# A minibinder against Csm2, one round at a time

The site on Csm2, a CRISPR system Cms protein from Bacteroidota, posed a problem of mixed chemistry. Its largely helical surface set alanines, a valine and tyrosines among acidic side chains and lysines, so a binder had to cover nonpolar patches while accommodating the charges around them. All structures and outcomes here were computed, and no affinity was measured.

Target sequence: MYDNNFRGRDPRPRIGGQNANNRGFQGSEKTKETAEQIFSQLNYEKAWITCEASANLVEYAEQAGKFMAENGLTNSKIRSIYGEIKRIQMGTFENEKSSFFLLKPKVAYALGRDKKNEGLKLFKKIFDKAASDVSDQKSYHNFCGLIEAILAYHKAYVKDKD

Starting 87-residue binder: SEEEIERLRRLLKEADAKNPNFAERFLEYMMKKFKFTKIDRAVLDLMVESGLGSYQLFLAILYILKKRGRADLIEKLFEEVKKFAKQ

Here is the predicted structure of the unmutated complex.
Amino acid sequence: MYDNNFRGRDPRPRIGGQNANNRGFQGSEKTKETAEQIFSQLNYEKAWITCEASANLVEYAEQAGKFMAENGLTNSKIRSIYGEIKRIQMGTFENEKSSFFLLKPKVAYALGRDKKNEGLKLFKKIFDKAASDVSDQKSYHNFCGLIEAILAYHKAYVKDKD
Amino acid sequence: SEEEIERLRRLLKEADAKNPNFAERFLEYMMKKFKFTKIDRAVLDLMVESGLGSYQLFLAILYILKKRGRADLIEKLFEEVKKFAKQ
Repeated sequence: MYDNNFRGRDPRPRIGGQNANNRGFQGSEKTKETAEQIFSQLNYEKAWITCEASANLVEYAEQAGKFMAENGLTNSKIRSIYGEIKRIQMGTFENEKSSFFLLKPKVAYALGRDKKNEGLKLFKKIFDKAASDVSDQKSYHNFCGLIEAILAYHKAYVKDKD
Repeated sequence: SEEEIERLRRLLKEADAKNPNFAERFLEYMMKKFKFTKIDRAVLDLMVESGLGSYQLFLAILYILKKRGRADLIEKLFEEVKKFAKQ
């Protein structure tokens, strides 16, 4: 008489995972990219700030926000900066010019306390680039739109982690 | 097309300017007309919570459709935007 313990323990077929392009998600980078590498790969467009957003802004914001979420940027690291960005937005740019100019050193200070944070480093690089294109109320509003899109993706990808 | 996107941009920005709740209603309408993944839905909800307008939401939905390989739904997107904004 034999003992017939079933062994259907692992019926899970290995899913071939045929995603759109490759056999598997090789496109996910196991290689660790730096903030500098991602920043140079992303195609920032000045027109998003000086003129009008395009769908390319959304792709940019997703890639930036995802990198930040995956590379150490937490909401607590940027909470004060984002709060000030929104406070300035509630006023007029003409009245808040000094506060706007003080954002750059505020971001630099945050990074100075956490220099190895590649997500925060990318945030600073993008912030500095986009802020340099702000000159009036319209361009400040557009700048806020870019930052808000990035942080929406950041928050979404932080929640999606595990 | 670029011409149609420009027409929709003007339509949506005008609607946002007239009604501060338009962007939220716009997203609710789009959620009924299209299926979104969990993360795409979360991003769109966060965009509304951040105060982004309906044109930015439209751009995000357009990007989502292209990213998910659903360019076949872009014409439907344009038509549904026109329907909702003209009510």

In the starting model, binder helix 3 lay along the target helix carrying A152, Y153 and A156. Binder helix 4 crossed the target from A53 to E62, and helix 1 reached target E52. A script chose the mutations, applying each set to the running best.

## Helices 3 and 4 against the target

In round 1, the variant with R9G and V43A was predicted to be a stronger binder than the starting design. Binder R9, in helix 1, gave up its packing and salt bridge with target E52. In helix 3, A43 still touched target Y153, which now also met binder I39 and hydrogen-bonded to binder D40, although D40 came near the similarly charged target E62. This round could not separate the two mutations, and both were carried into the new running best.

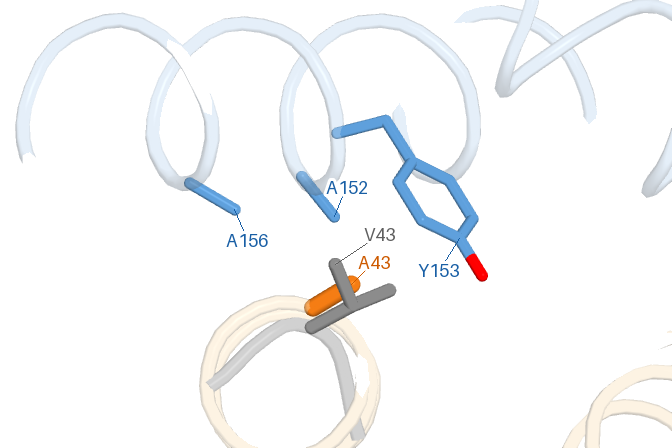
Binder V43A beside target A152, Y153 and A156, with the old side chain gray, the new one orange and target residues blue. Throughout, dashed lines are the polar contacts of just the one model drawn; the text follows the consensus of the predictions, so the two can differ.

In round 2, with L59Y in the binder, the complex was predicted to be much less stable. Binder L59, in helix 4, had rested against target A53 and S54. Tyrosine reached A55 too, but binder Y55 lost its hydrogen bond to the target A53 backbone, and binder L46 left target A156. The ring may have been too bulky for the helices to seat as before. L59 stayed.

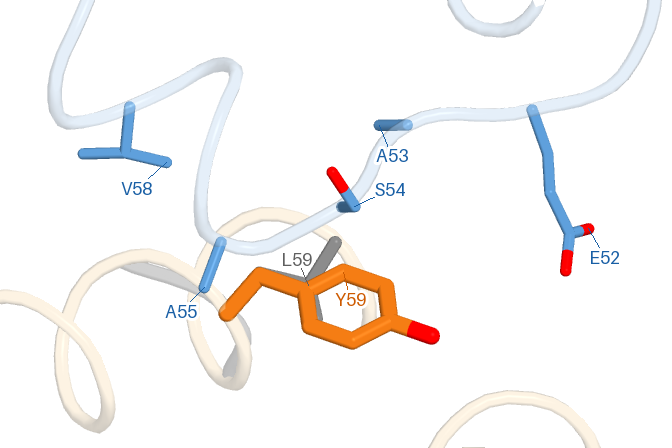
Binder L59Y with target E52, A53, S54, A55 and V58.

In round 3, the model said that A43V greatly weakened the interface. Valine still touched target Y153, but that tyrosine lost its contacts with binder I39 and D40, and a salt bridge from binder K67 to target E62 did not compensate. This reversal isolated position 43, pointing to V43A as the useful change in round 1, probably because a lone methyl allowed a closer fit. A43 stayed.

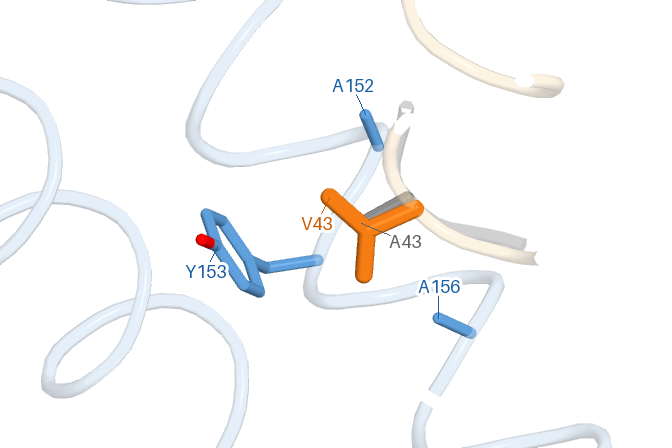
Binder A43V with target A152, Y153 and A156.

In round 4, under K67W, the predicted interface became much weaker. Binder K67, in helix 4, had no persistent partner in the running best, and tryptophan only grazed target E59 and E62. The binder shifted, and its L52 left target G145. A large nonpolar ring seemed a poor match for this acidic patch, and K67 was kept.

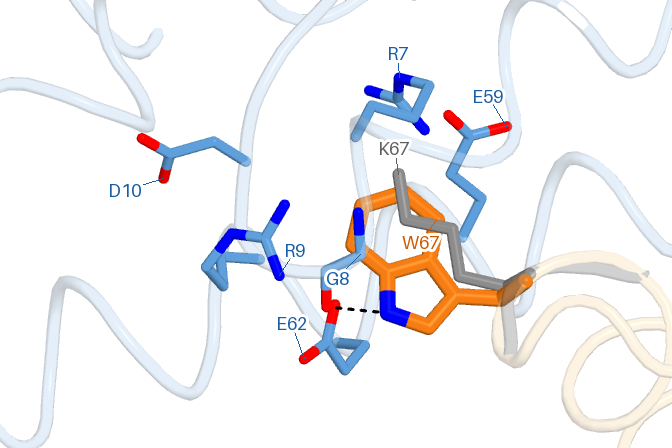
Binder K67W near target R7, G8, R9, D10, E59 and E62, with the old binder laid onto the new pose.

In round 5, when Q56L and L59Y were introduced together, predicted binding declined. In helix 4, binder Q56 had made no lasting contact, whereas leucine brushed target A53, L57 and V58. Y59 lay against target S54 and A55 but gave up A53. The loss was smaller than with L59Y alone, suggesting that L56 partly offset the tyrosine. The pair was dropped.

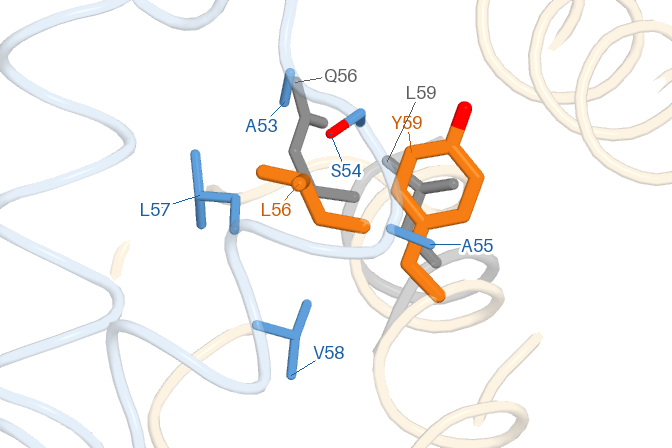
Binder Q56L and L59Y with target A53, S54, A55, L57 and V58.

## The connecting loop and the surroundings of target Y153

In round 6, the L52F variant was predicted to be a far weaker binder than the running best. Binder L52, in the loop between helices 3 and 4, lay against target G145 and E148. Phenylalanine kept both and added A149, so the contacts did not explain the loss. L52 was retained.

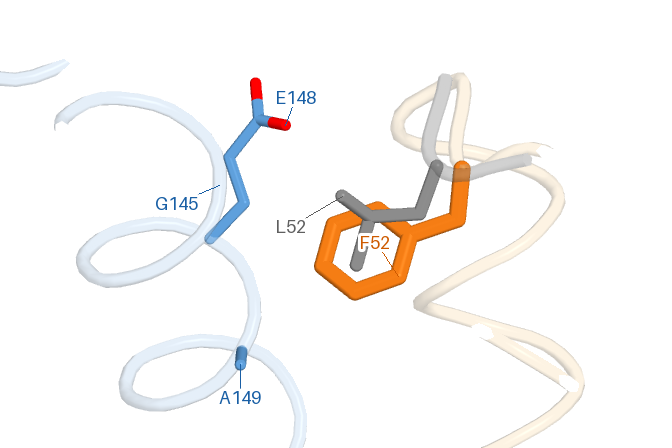
Binder L52F with target G145, E148 and A149.

In round 7, with A43W, the complex was expected to be far less stable. Alanine had sat against target Y153, but the tryptophan variant could not be placed reliably, leaving its contacts unknown. An indole presumably needed too much room at a spot where even valine was costly. A43 stayed.

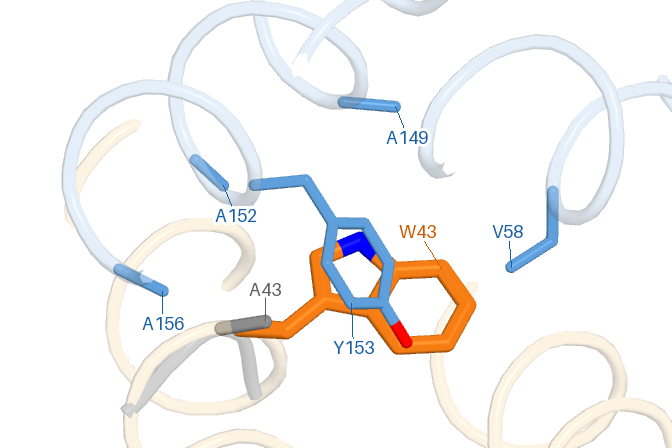
Binder A43W laid onto the earlier pose, with target V58, A149, A152, Y153 and A156.

In round 8, the model said that Y63K sharply weakened the interface. Binder Y63, in helix 4, had covered target V58, E59 and E62 and hydrogen-bonded to E62. The lysine variant gave no trustworthy arrangement. A positive charge might seem suited to glutamates, but a flexible chain probably could not replace the ring's broad surface. Y63 stayed.

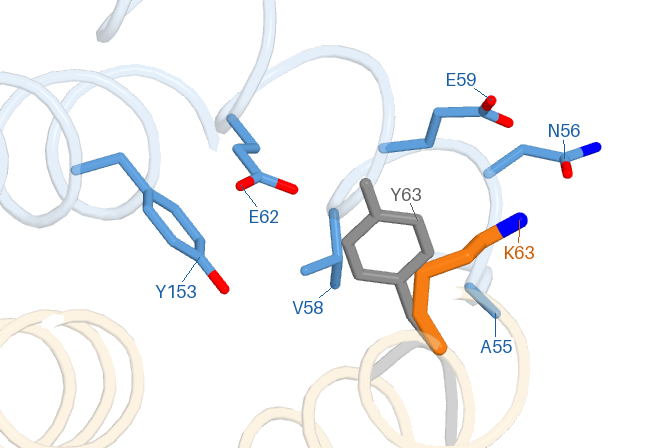
Binder Y63K laid onto the earlier pose, with target A55, N56, V58, E59, E62 and Y153.

In round 9, under A43L and M47R, the predicted interface became far weaker. Both binder positions, in helix 3, had touched target Y153, and M47 had also met A149. The variant's placement was too uncertain to interpret. Crowding at 43 or a charge against a nonpolar patch at 47 could have been responsible, and neither mutation was kept.

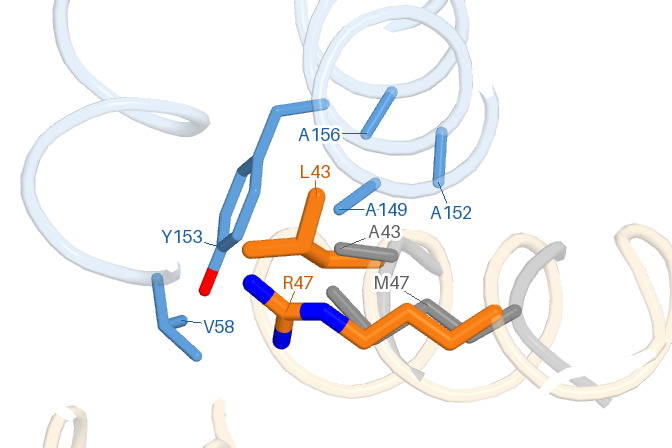
Binder A43L and M47R laid onto the earlier pose, with target V58, A149, A152, Y153 and A156.

## Around target E62 and V58

In round 10, when L62M and R68K were introduced into helix 4, predicted binding held steady. Binder position 62 only skimmed target A55 with either side chain. Binder R68 had formed a salt bridge with target E62; K68 did not, but binder K67 took up that pairing. One cation apparently stood in for another, and the running best was unchanged.

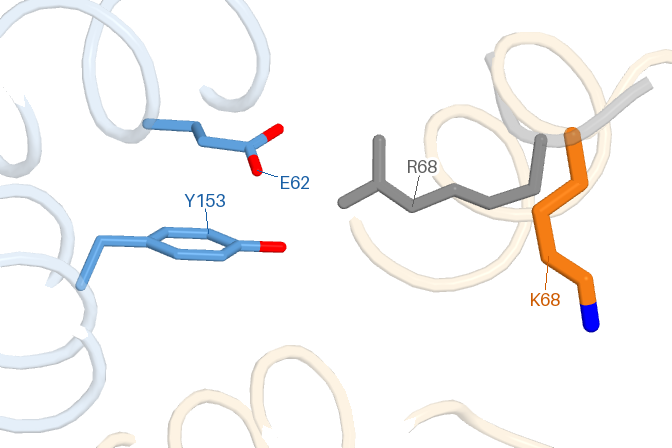
Binder R68K with target E62 and Y153.

In round 11, the D40F variant was predicted to be a much weaker binder. Binder D40, in helix 3, had hydrogen-bonded to target Y153 while sitting near the negative charge of target E62. Phenylalanine removed that charge pairing, but the model found no dependable way to seat the variant. Its bulk may have been the problem, though no contacts could confirm this. D40 stayed.

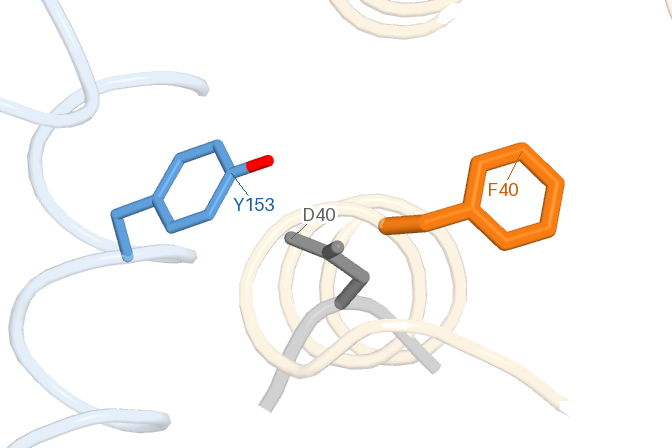
Binder D40F laid onto the earlier pose, with target Y153.

In round 12, with Q56L alone, the complex was predicted to be more stable. Leucine lightly touched target A53, L57 and V58, a nonpolar patch that glutamine had not engaged, which plausibly explained the gain. Binder K67 replaced R68 as the partner of target E62. Binder I39 and D40 lost their contacts with target Y153, so those were apparently dispensable. Q56L joined R9G and V43A in the running best.

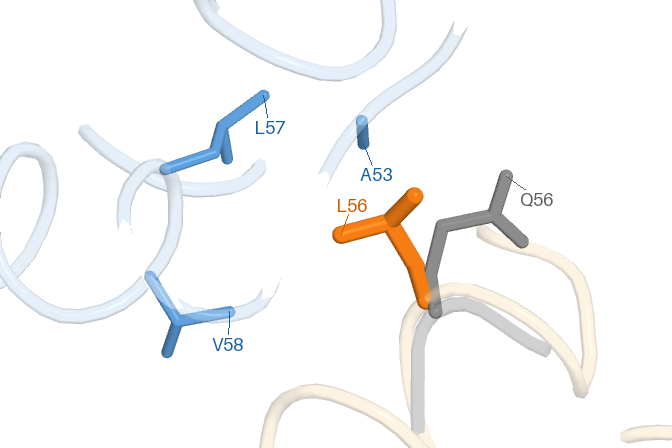
Binder Q56L with target A53, L57 and V58.

## Along helices 3 and 4, from target A53 to D160

In round 13, the model said that A43P weakened the interface. Proline kept the contact with target Y153 and added A156, but binder I39 came away from target A156, Y157 and D160. Proline is larger than alanine and lacks a backbone NH, so it may have distorted this part of helix 3. A43 was kept.

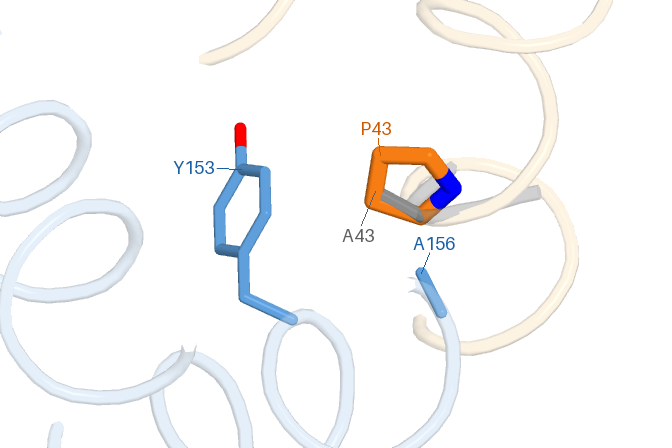
Binder A43P with target Y153 and A156.

In round 14, under Y55I, the predicted interface became weaker. Binder Y55, in helix 4, had hydrogen-bonded to the backbone of target A53. Isoleucine, with no hydroxyl and a shorter reach, found no regular partner, and the salt bridge from binder K13 to target E52 also disappeared. The tyrosine probably secured this edge, and it stayed.

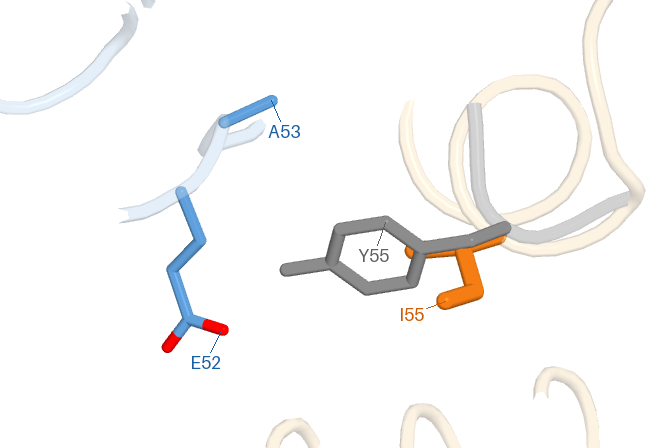
Binder Y55I with target E52 and A53.

In round 15, when L59F and A60V were introduced, predicted binding declined steeply. Binder F59 traded target A53 for A55 while keeping S54, and V60 touched target V58 as alanine had. Binder M47 gained target A149 and A152, but binder I39 lost A156 and binder L52 lost G145. The result echoed the earlier aromatic at 59, although valine could have contributed. Both mutations were dropped.

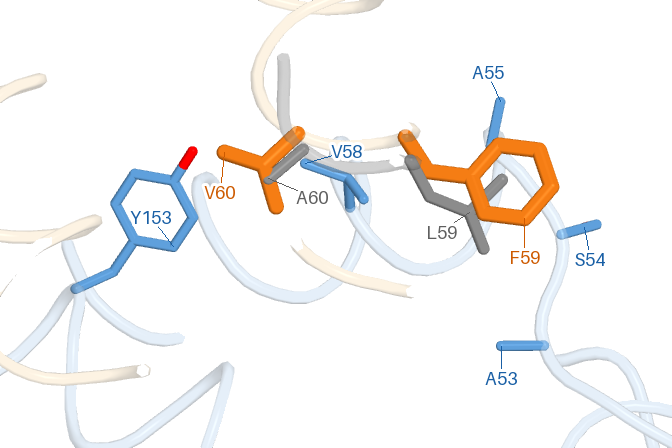
Binder L59F and A60V with target A53, S54, A55, V58 and Y153.

In round 16, the variant with I39M and Y63R was predicted to be a far weaker binder. Binder M39 kept isoleucine's contacts with target A156, Y157 and D160. Binder R63 still covered target V58, E59 and E62, formed salt bridges with both glutamates and hydrogen-bonded to target Y153, while binder A42 lost target A156. These contacts hardly explained so large a loss. Removing the ring was a suspect, given Y63K, but I39M could not be excluded. Neither was kept.

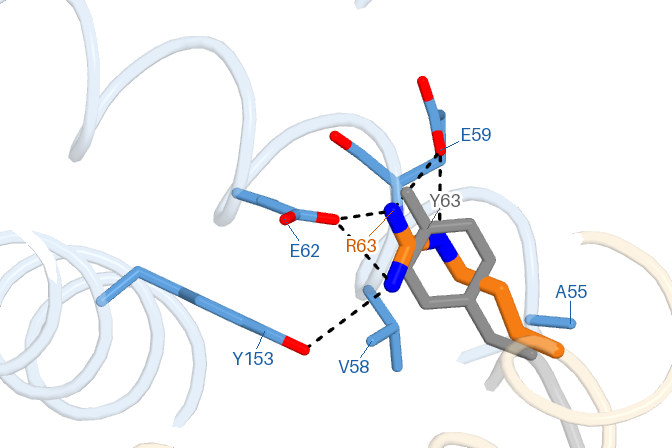
Binder Y63R with target A55, V58, E59, E62 and Y153.

In round 17, with L46D and L52K, the complex was expected to be much less stable. Binder L46, in helix 3, had lain against target A152, K155 and A156; aspartate kept A152 and formed a salt bridge with K155. Binder K52 exchanged leucine's packing against target G145, E148 and A149 for a salt bridge with E148. The binder shifted, and its S50 stopped packing against target E148. Ion pairs probably repaid too little of the lost packing and the cost of shedding water. Both leucines stayed.

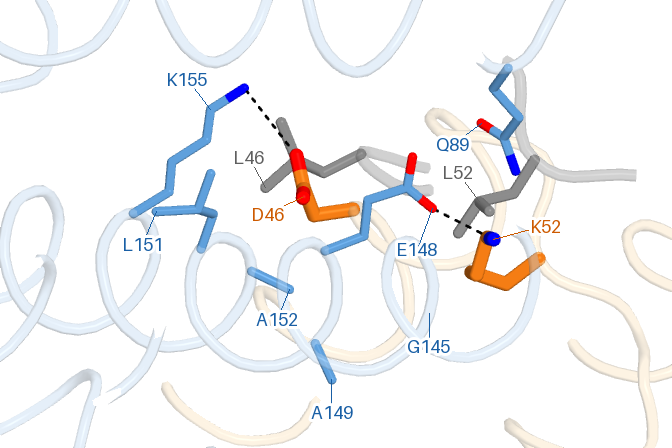
Binder L46D and L52K with target Q89, G145, E148, A149, L151, A152 and K155.

In round 18, the model said that I39T and L46N left the interface about as strong as before. Binder T39 touched target Y157 and hydrogen-bonded to D160. Binder N46 lay against target A152 and K155 and hydrogen-bonded to the A152 backbone. Both lost target A156, while binder E49 gained a salt bridge with target K155. The new polar contacts seemed to balance the lost packing, and the running best stood.

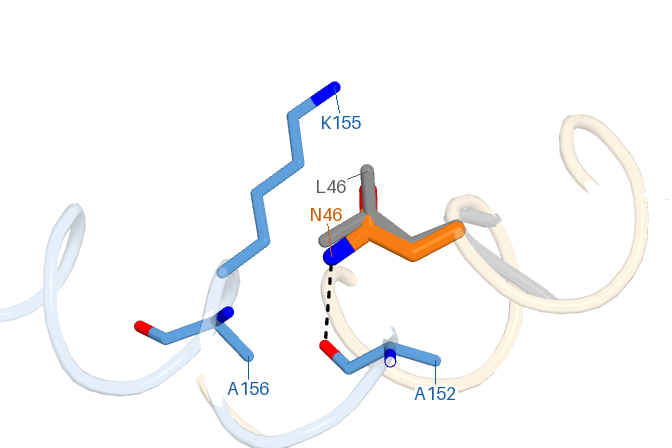
Binder L46N with target A152, K155 and A156.

## What this target wants from a binder

The best design carried R9G, V43A and Q56L. It had a confidently modelled interface and was predicted to bind far better than the start.

Final binder: SEEEIERLGRLLKEADAKNPNFAERFLEYMMKKFKFTKIDRAALDLMVESGLGSYLLFLAILYILKKRGRADLIEKLFEEVKKFAKQ

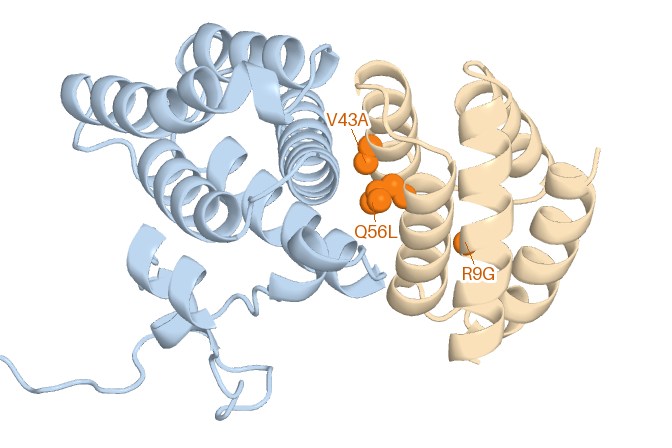
The whole final complex, with the target pale blue, the binder pale orange and side chains that differ from the start as orange spheres.

The predictions favored a close fit along binder helices 3 and 4. The clearest preferences were a small alanine at binder position 43, against target Y153, and a leucine at 56, near target A53, L57 and V58. They also favored keeping binder L52 and L59 for aliphatic packing, Y55 for its backbone hydrogen bond, and Y63 for a ring across target V58, E59 and E62. Binder I39 and L46 tolerated a joint change to neutral, hydrogen-bonding side chains, and target E62 could pair with a cation at binder position 67 or 68.

The predictions argued against anything larger than alanine at binder position 43, aromatic rings at 40, 52, 59 or 67, cations in place of Y63, and charges at 46 and 52 together. Extra contacts and salt bridges often accompanied weaker predicted binding, so the size and shape of each side chain appeared to be the better guide.